User: My target is a DUF6461 domain-containing protein from Agromyces, possibly just one domain of it, and my binder is a nanobody.

Target sequence: MSGPRVNVHALLEAFGPEAGALPDCYAEGSAASDWPLLVDAFRQTGWVVRWNSDGSPVLAETAASRLADGDSIRVHPTSSVQVNFFDWGEVAFDFDLRELTDQSAADAVCDVITLVGTALGRDVRAFGEGDTNNAALCFSVTDQRIGLRPSTAG

Starting nanobody: QVQLVESGGGLVQAGGSLRLSCAASGITGEILKMGWYRQAPGKERELVAGISVRNGRTYYADSVKGRFTISRDNAKNTVYLQMNSLKPEDTAVYYCAAYIDDDVIRAYWGQGTQVTVSS

This is the structural model for those sequences.
């Protein structure tokens, strides 16, 4: 059972009509050693999780090295939503705003963000185009909640 | 064919500075991130500094925070690494890297440039 949902229209508005299609998401303070935890969490969901290079299943023990070689992980929380994971110093991923055509798609993206945050015990922040320090969407590990940040960036 | 060409490496005394540059060409997709990895003998390759192309957000490894600065020239698909207060521990081959979305998201690397910091 989820907490308060992020409304799909509010989510899209927070990223703005001129934001890039692929918000940048990061699990703050994470490292390559976190990939086995995250892959194990993915396996418990029933989501489709595959390597982008060859479509093969992702194994927890080898994930970090294969990501370091430049591959990426495609996660489908639903058939219509994909989230791509890659190593950029921290656990990094993106999703496509154009796929968020209804509330179910927005819920699916928020479920991925929440899973990352809960599995790793870390805040997860999603940034739109041009936003260096003001993430539009955040999961707070302290509050165990996902929510939109106000547009009045600090 | 994606090509990343590094320059600016060399020999420098501890406490000195170097500026690396990397020019990207042959891009048929969208560059998502550009940055610098390094690899010292006997060690694994590590991301040292990176920049996200769409939002300008930067990443720095803890070992270089406050000493290294990454910047980007969008018009030329070029990224720079200003390395100040260099230490012998910074001695490594430095590789330019880019994540590019071209049907799939994958990383590309340059051939590397040697940085050697003598005490």
């Amino acid at each position: 059972m989820s907490g308060p949902r992020v409304n799909v229209h509010a989510l899209l508005e927070a990223f703005g009509p001129e934001a890039g299609a692929l918000p940048d998401c990061y699990a703050e303070g994470s490292a390559a050693s976190d990939w086995p935890l995250l892959v194990d969490a993915f396996r418990q969901t029933g989501w489709v999780v595959r390597w982008n290079s060859d479509g093969s299943p992702v194994l927890a023990e080898t994930a970090a090295s294969r990501l370091a070689d430049g591959d990426s992980i495609r996660v489908h929380p639903t058939s219509s939503v994909q989230v791509n994971f890659f190593d950029w110093g921290e656990v990094a991923f993106d999703f496509d705003l154009r796929e968020l055509t209804d509330q179910s798609a927005a819920d699916a993206v928020c479920d991925v963000i929440t899973l990352v945050g809960t599995a790793l015990g870390r805040d997860v922040r999603a940034f739109g185009e041009g936003d260096t320090n003001n993430a539009a969407l955040c999961f707070s590990v302290t509050d165990q909640r996902i929510g939109l940040r106000p547009s009045t960036a600090g | 064919q994606v090509q990343l060409v590094e320059s600016g490496g060399g020999l420098v005394q501890a406490g000195g500075s170097l500026r690396l540059s990397c020019a990207a060409s042959g891009i048929t997709g969208e560059i998502l991130k550009m940055g610098w990895y390094r690899q010292a003998p006997g060690k694994e390759r590590e991301l040292v500094a990176g920049i996200s192309v769409r939002n300008g957000r930067t990443y720095y490894a803890d070992s270089v925070k406050g000493r290294f600065t990454i910047s980007r020239d969008n018009a030329k698909n070029t990224v720079y690494l200003q390395m100040n207060s260099l230490k012998p521990e910074d001695t490594a081959v430095y590789y330019c890297a880019a994540y590019i979305d071209d049907d799939v998201i994958r990383a590309y690397w340059g051939q590397g440039t040697q940085v050697t910091v003598s005490s």

What is the site like?

Model: The target presents an aromatic patch, Y26, F86 and W88, amid acidic residues including D24, E28, D69, E90 and E129. Nanobody numbering here is simply sequential. All structures and effects described are predictions, with no measurements behind them.

User: Call the best design so far the template. Does Y59K+Y99D+V104L in the nanobody help or hurt?

Model: It is predicted to hurt badly. In CDR2, K59 trades packing on target G89 for a salt bridge with E90. In CDR3, L104 only grazes target N52, while D99 loses tyrosine's hydrogen bond to the target's L67 backbone and its packing on G70, F86 and W88. Placing a charge by that greasy patch may be the main cost.

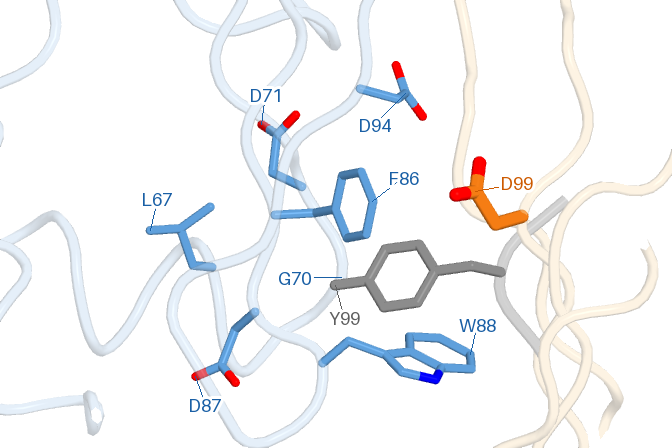
Y99D near target F86 and W88, with the old side chain gray, the new one orange and target residues blue. The close-ups each come from a single predicted structure, whose polar contacts are dashed; the description keeps to bonds found in a majority of the models.

User: How would you characterise the impact of G50R+S52A+G56R on the bound state?

Model: The modelled complex is severely destabilised, with no reliable binding arrangement. Among these CDR2 changes, alanine cannot keep serine's hydrogen bond to target D24. The glycines lay just beside target W88 and T132, where arginines may not fit.

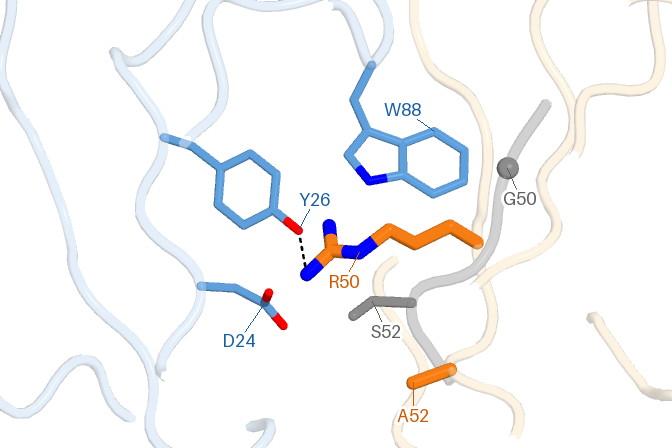
G50R and S52A with target D24, Y26 and W88.

User: Would N55D+Y99I+R106K hurt how this binder sticks to the target?

Model: No, likely no real effect is the prediction. In CDR2, D55 replaces a hydrogen bond to target D24 with a like-charge encounter. I99 still covers target F86 and W88, perhaps preserving what matters there, and CDR3 position 106 remains marginal. The template stays.

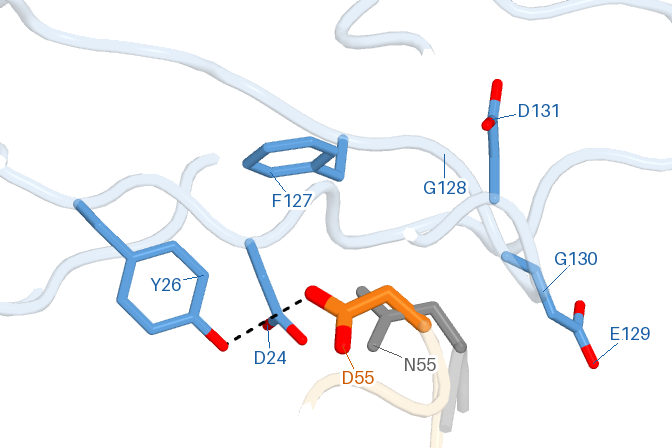
N55D near target D24, Y26 and F127.

User: Can you tell me whether N55S improves or worsens binding?

Model: It improves predicted binding and becomes the template. Asparagine contacted target D24, G130 and T132; serine concentrates on D24, hydrogen bonding through both backbone and side chain. Nanobody S52 switches its hydrogen bond from target D24 to Y26. The smaller residue may let CDR2 settle more snugly.

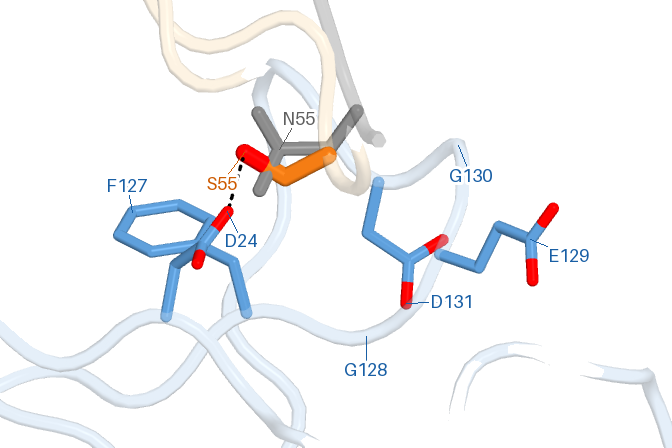
N55S beside target D24 and the F127 to D131 stretch.

User: Does L32I+Y59N+R106L improve binding, or is it a liability?

Model: Neither; it is computed to be neutral, so the template is unchanged. In CDR1, I32 rests on target F86 as leucine did. N59 swaps packing on target G89 and E90 for hydrogen bonds to W88, and L106 reaches target S53 and D71. Gains and losses apparently balance.

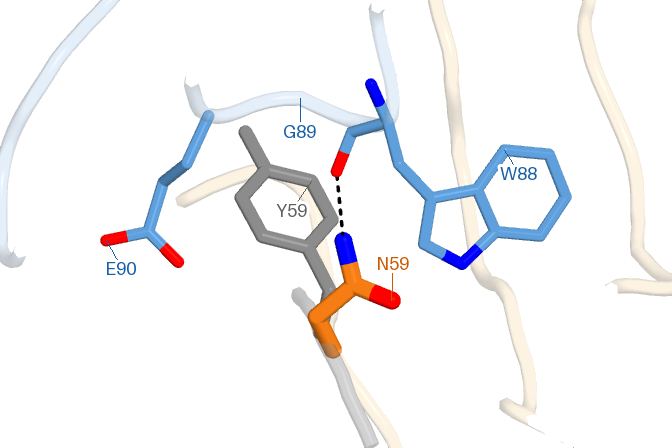
Y59N with target W88, G89 and E90.

User: Does the S55D variant retain less affinity than the template?

Model: Yes, it is predicted to retain less. Aspartate hydrogen bonds to target Y26 and touches F127, but gives up serine's bonds to D24 and sets two negative charges together. That probably costs more than it gains. The earlier, neutral mutant with D55 was compared with asparagine and carried other changes.

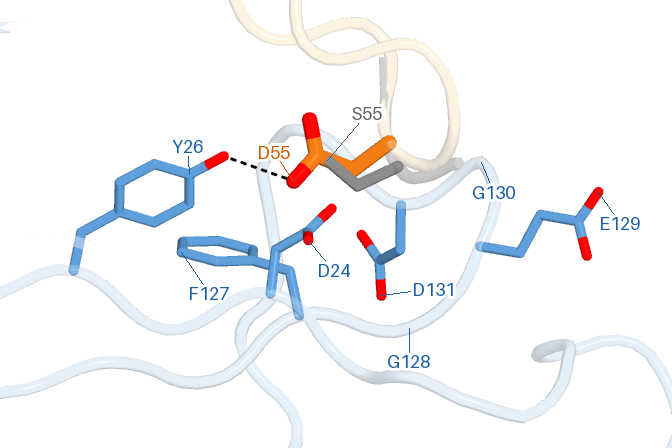
S55D near target D24, Y26 and F127.

User: Does Y59F help or hurt?

Model: Neither, by prediction. Phenylalanine keeps tyrosine's contact with target G89 and drops the one with E90, suggesting the hydroxyl contributes little. The template keeps tyrosine.

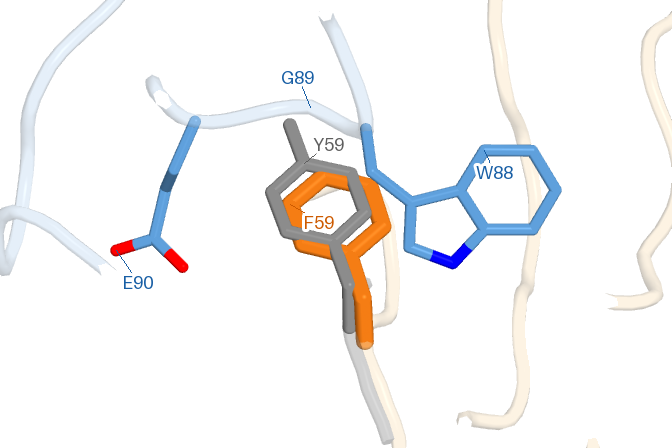
Y59F beside target W88, G89 and E90.

User: What does M34A+R57D+Y99R do to the bound state?

Model: It is predicted to destabilise it severely, leaving no dependable pose. CDR1's M34 hardly reached target W88, but CDR2's R57 formed salt bridges with target E28 and E90, which aspartate would repel. R99 also brings charge to the aromatic patch. Either could be responsible.

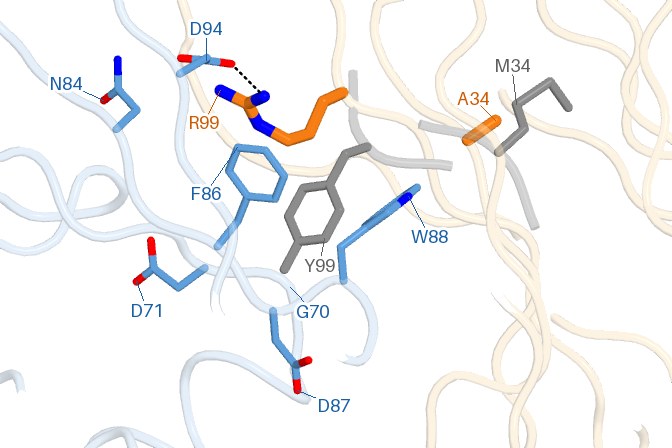
Y99R and M34A with target F86, D87 and W88.

User: Would K33F+R106K+A107L hurt how the binder sticks?

Model: No, it is expected to help, and all three enter the template. In CDR1, F33 gives up lysine's salt bridge to target D24 and hydrogen bond to Y26 but stays against W88, which nanobody L32 and S52 now also contact. K106 remains marginal, and CDR3's L107 keeps alanine's backbone hydrogen bond to target G70. Better burial of W88 is plausible, though no mutation is tested alone.

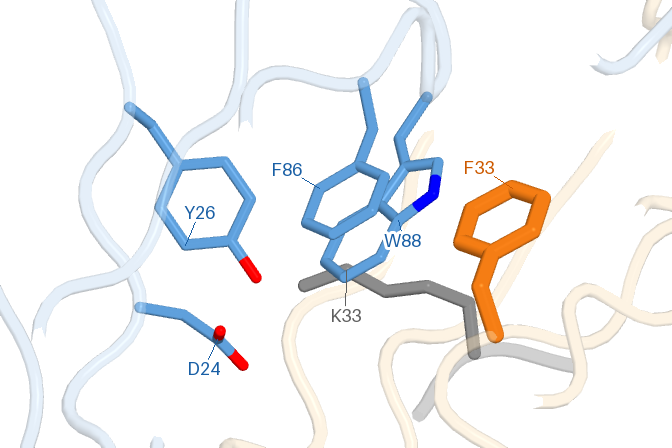
K33F with target D24, Y26, F86 and W88.

User: Does F33P+I105E+K106R improve or worsen binding?

Model: It greatly worsens predicted binding, and the nanobody shifts. P33 still touches target W88, but neighbouring L32 loses target F86 and W88. In CDR3, E105 exchanges packing on target N84 and F86 for hydrogen bonds to S72 and N84, while R106 bonds to the target's D69 backbone. These polar gains seem not to repay the lost packing.

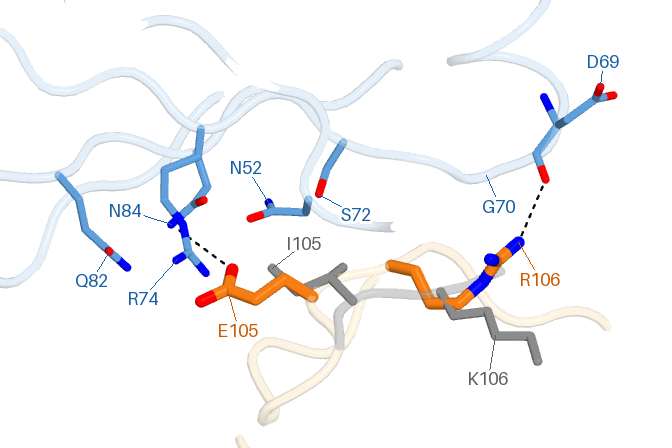
I105E and K106R near target N52, D69, S72 and N84.

User: Is Y59E an improvement or a liability?

Model: It is a major predicted liability, with no trustworthy pose remaining. The ring that rested on target G89 gives way to a negative charge near target E90. Since asparagine was tolerated in an earlier combination, repulsion seems likelier than ring loss alone.

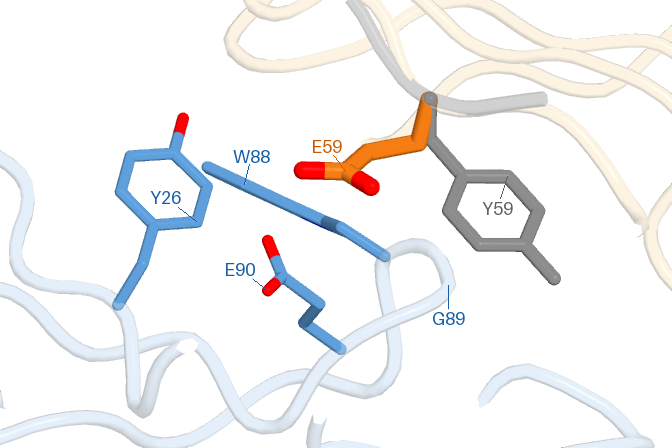
Y59E near target W88, G89 and E90.

User: Does R57K+Y59F+Y99E retain less affinity than the template?

Model: Yes, far less is predicted, and no convincing complex forms. Y59F was harmless alone, which points to the others. Lysine keeps the charge at 57 but may not bridge both target E28 and E90, and E99 puts an acid where a ring covered target F86 and W88.

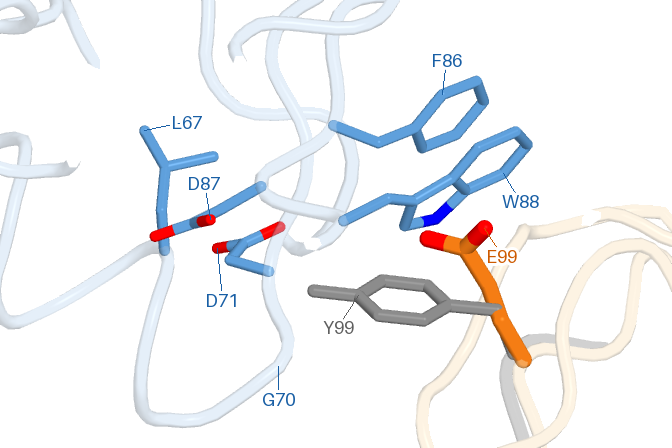
Y99E, overlaid on the template's pose, near target G70, F86 and W88.

User: Does F33L+R57F+I105N help or hurt?

Model: It hurts considerably in the prediction. F57 stays against target Y26 but cannot form the salt bridges to E28 and E90. L33 contacts target F86 and W88, while nanobody L32 loses both, and N105 leaves F86 too. Lost charge pairing and disturbed packing may both contribute.

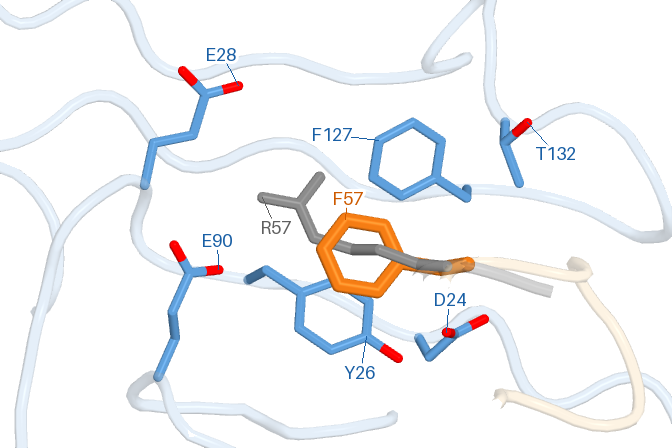
R57F with target Y26, E28, E90 and F127.

User: How does G56E+Y99F+K106S affect the bound state?

Model: The modelled bound state is destabilised. F99 keeps tyrosine's packing but loses hydrogen bonds to the target backbone at L67 and D71, and nanobody L107 loses its bond to target G70. E56 only brushes target T132, and S106 makes no lasting contact. Both make the nanobody more negative, which may suit this acidic site poorly.

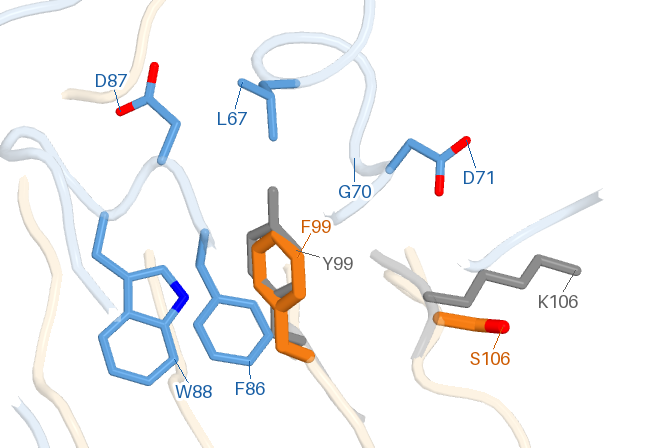
Y99F and K106S near target L67, G70, F86 and W88.

User: Would E30R+S55N+Y99F hurt how the binder sticks?

Model: No, it should help, by prediction, and this becomes the template. In CDR1, E30 had no stable partner, whereas R30 forms a salt bridge with target E129. N55 keeps serine's hydrogen bond to target Y26 and adds contacts with F127 and T132. F99 again keeps the packing without the hydrogen bonds, so those look dispensable. The charge reversal is an appealing explanation, but is not isolated.

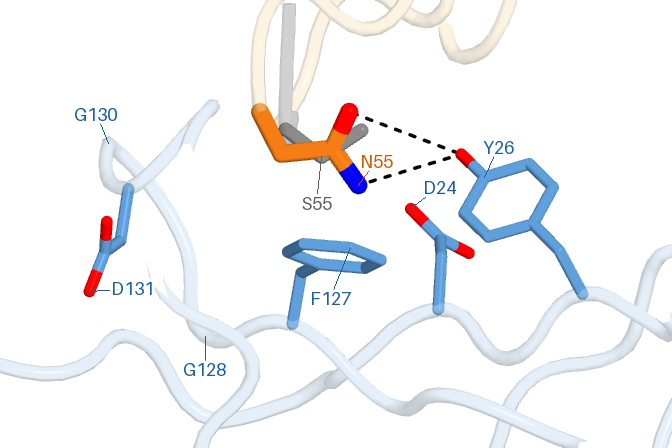
S55N near target D24, Y26 and F127.

User: Can you tell me whether R30A+S52E+R57I improves or worsens binding?

Model: It sharply worsens predicted binding, and no credible pose emerges. Removing both arginines forfeits salt bridges to target E129, E28 and E90. Glutamate also replaces a small serine tucked against target Y26 and W88, probably adding crowding and repulsion.

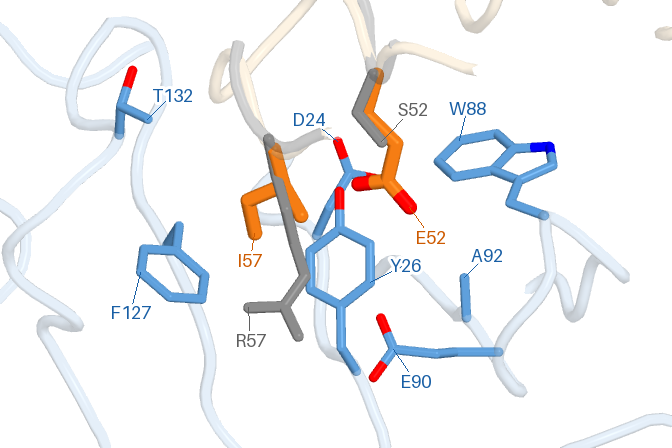
S52E and R57I, overlaid on the template's pose, near target D24, Y26, W88 and E90.

User: Does F33W+G56T+I105S improve binding, or is it a liability?

Model: Neither; it is predicted to be neutral and is not kept. W33 stays on target W88, and T56 scarcely meets T132. S105 loses packing on target N84 and F86 but makes a backbone hydrogen bond to S72, while nanobody L107 regains its bond to target G70. Isoleucine at 105 therefore seems replaceable in some settings.

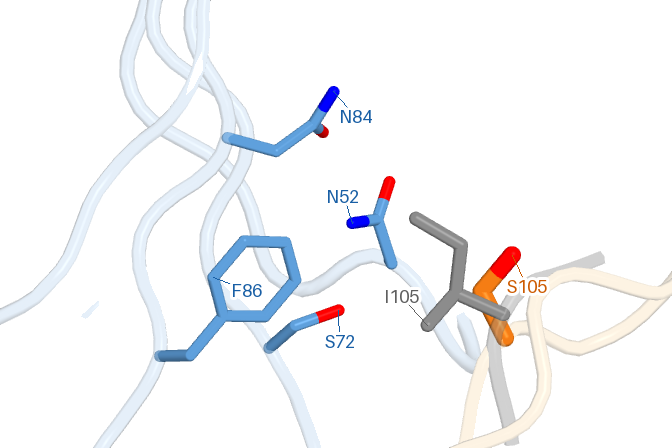
I105S with target N52, S72, N84 and F86.

User: Which design comes out best, and what does this target want?

Model: The best carries E30R+K33F+Y99F+R106K+A107L, with position 55 back to asparagine. It is predicted to bind far better than the start, with a confidently modelled interface.

Final nanobody: QVQLVESGGGLVQAGGSLRLSCAASGITGRILFMGWYRQAPGKERELVAGISVRNGRTYYADSVKGRFTISRDNAKNTVYLQMNSLKPEDTAVYYCAAFIDDDVIKLYWGQGTQVTVSS

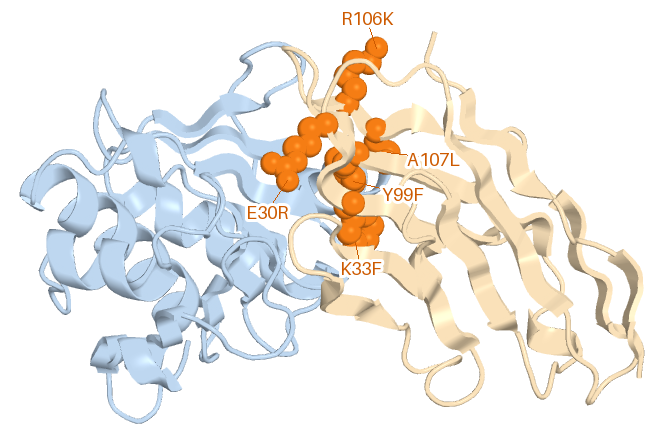
The final complex, target pale blue and nanobody pale orange, with side chains that differ from the start as orange spheres.

The predictions favor a hydrophobic centre: nanobody L32, F33, L47, F99 and I105 cover target F86 and W88, with L107 against G70. Around it they favor arginines, with nanobody R30 pairing with target E129, R54 with D24 and D94, and R57 with E28 and E90. Small, neutral polar residues suit nanobody positions 52 and 55 near target Y26, and tyrosine or phenylalanine suits 59.

They disfavor acids at nanobody positions 55 and 59, the clearest lessons from single mutations. Charge at 99, replacing R57, and bulky charged residues at 50, 52 or 56 also look best avoided, though that evidence comes only from combined mutations.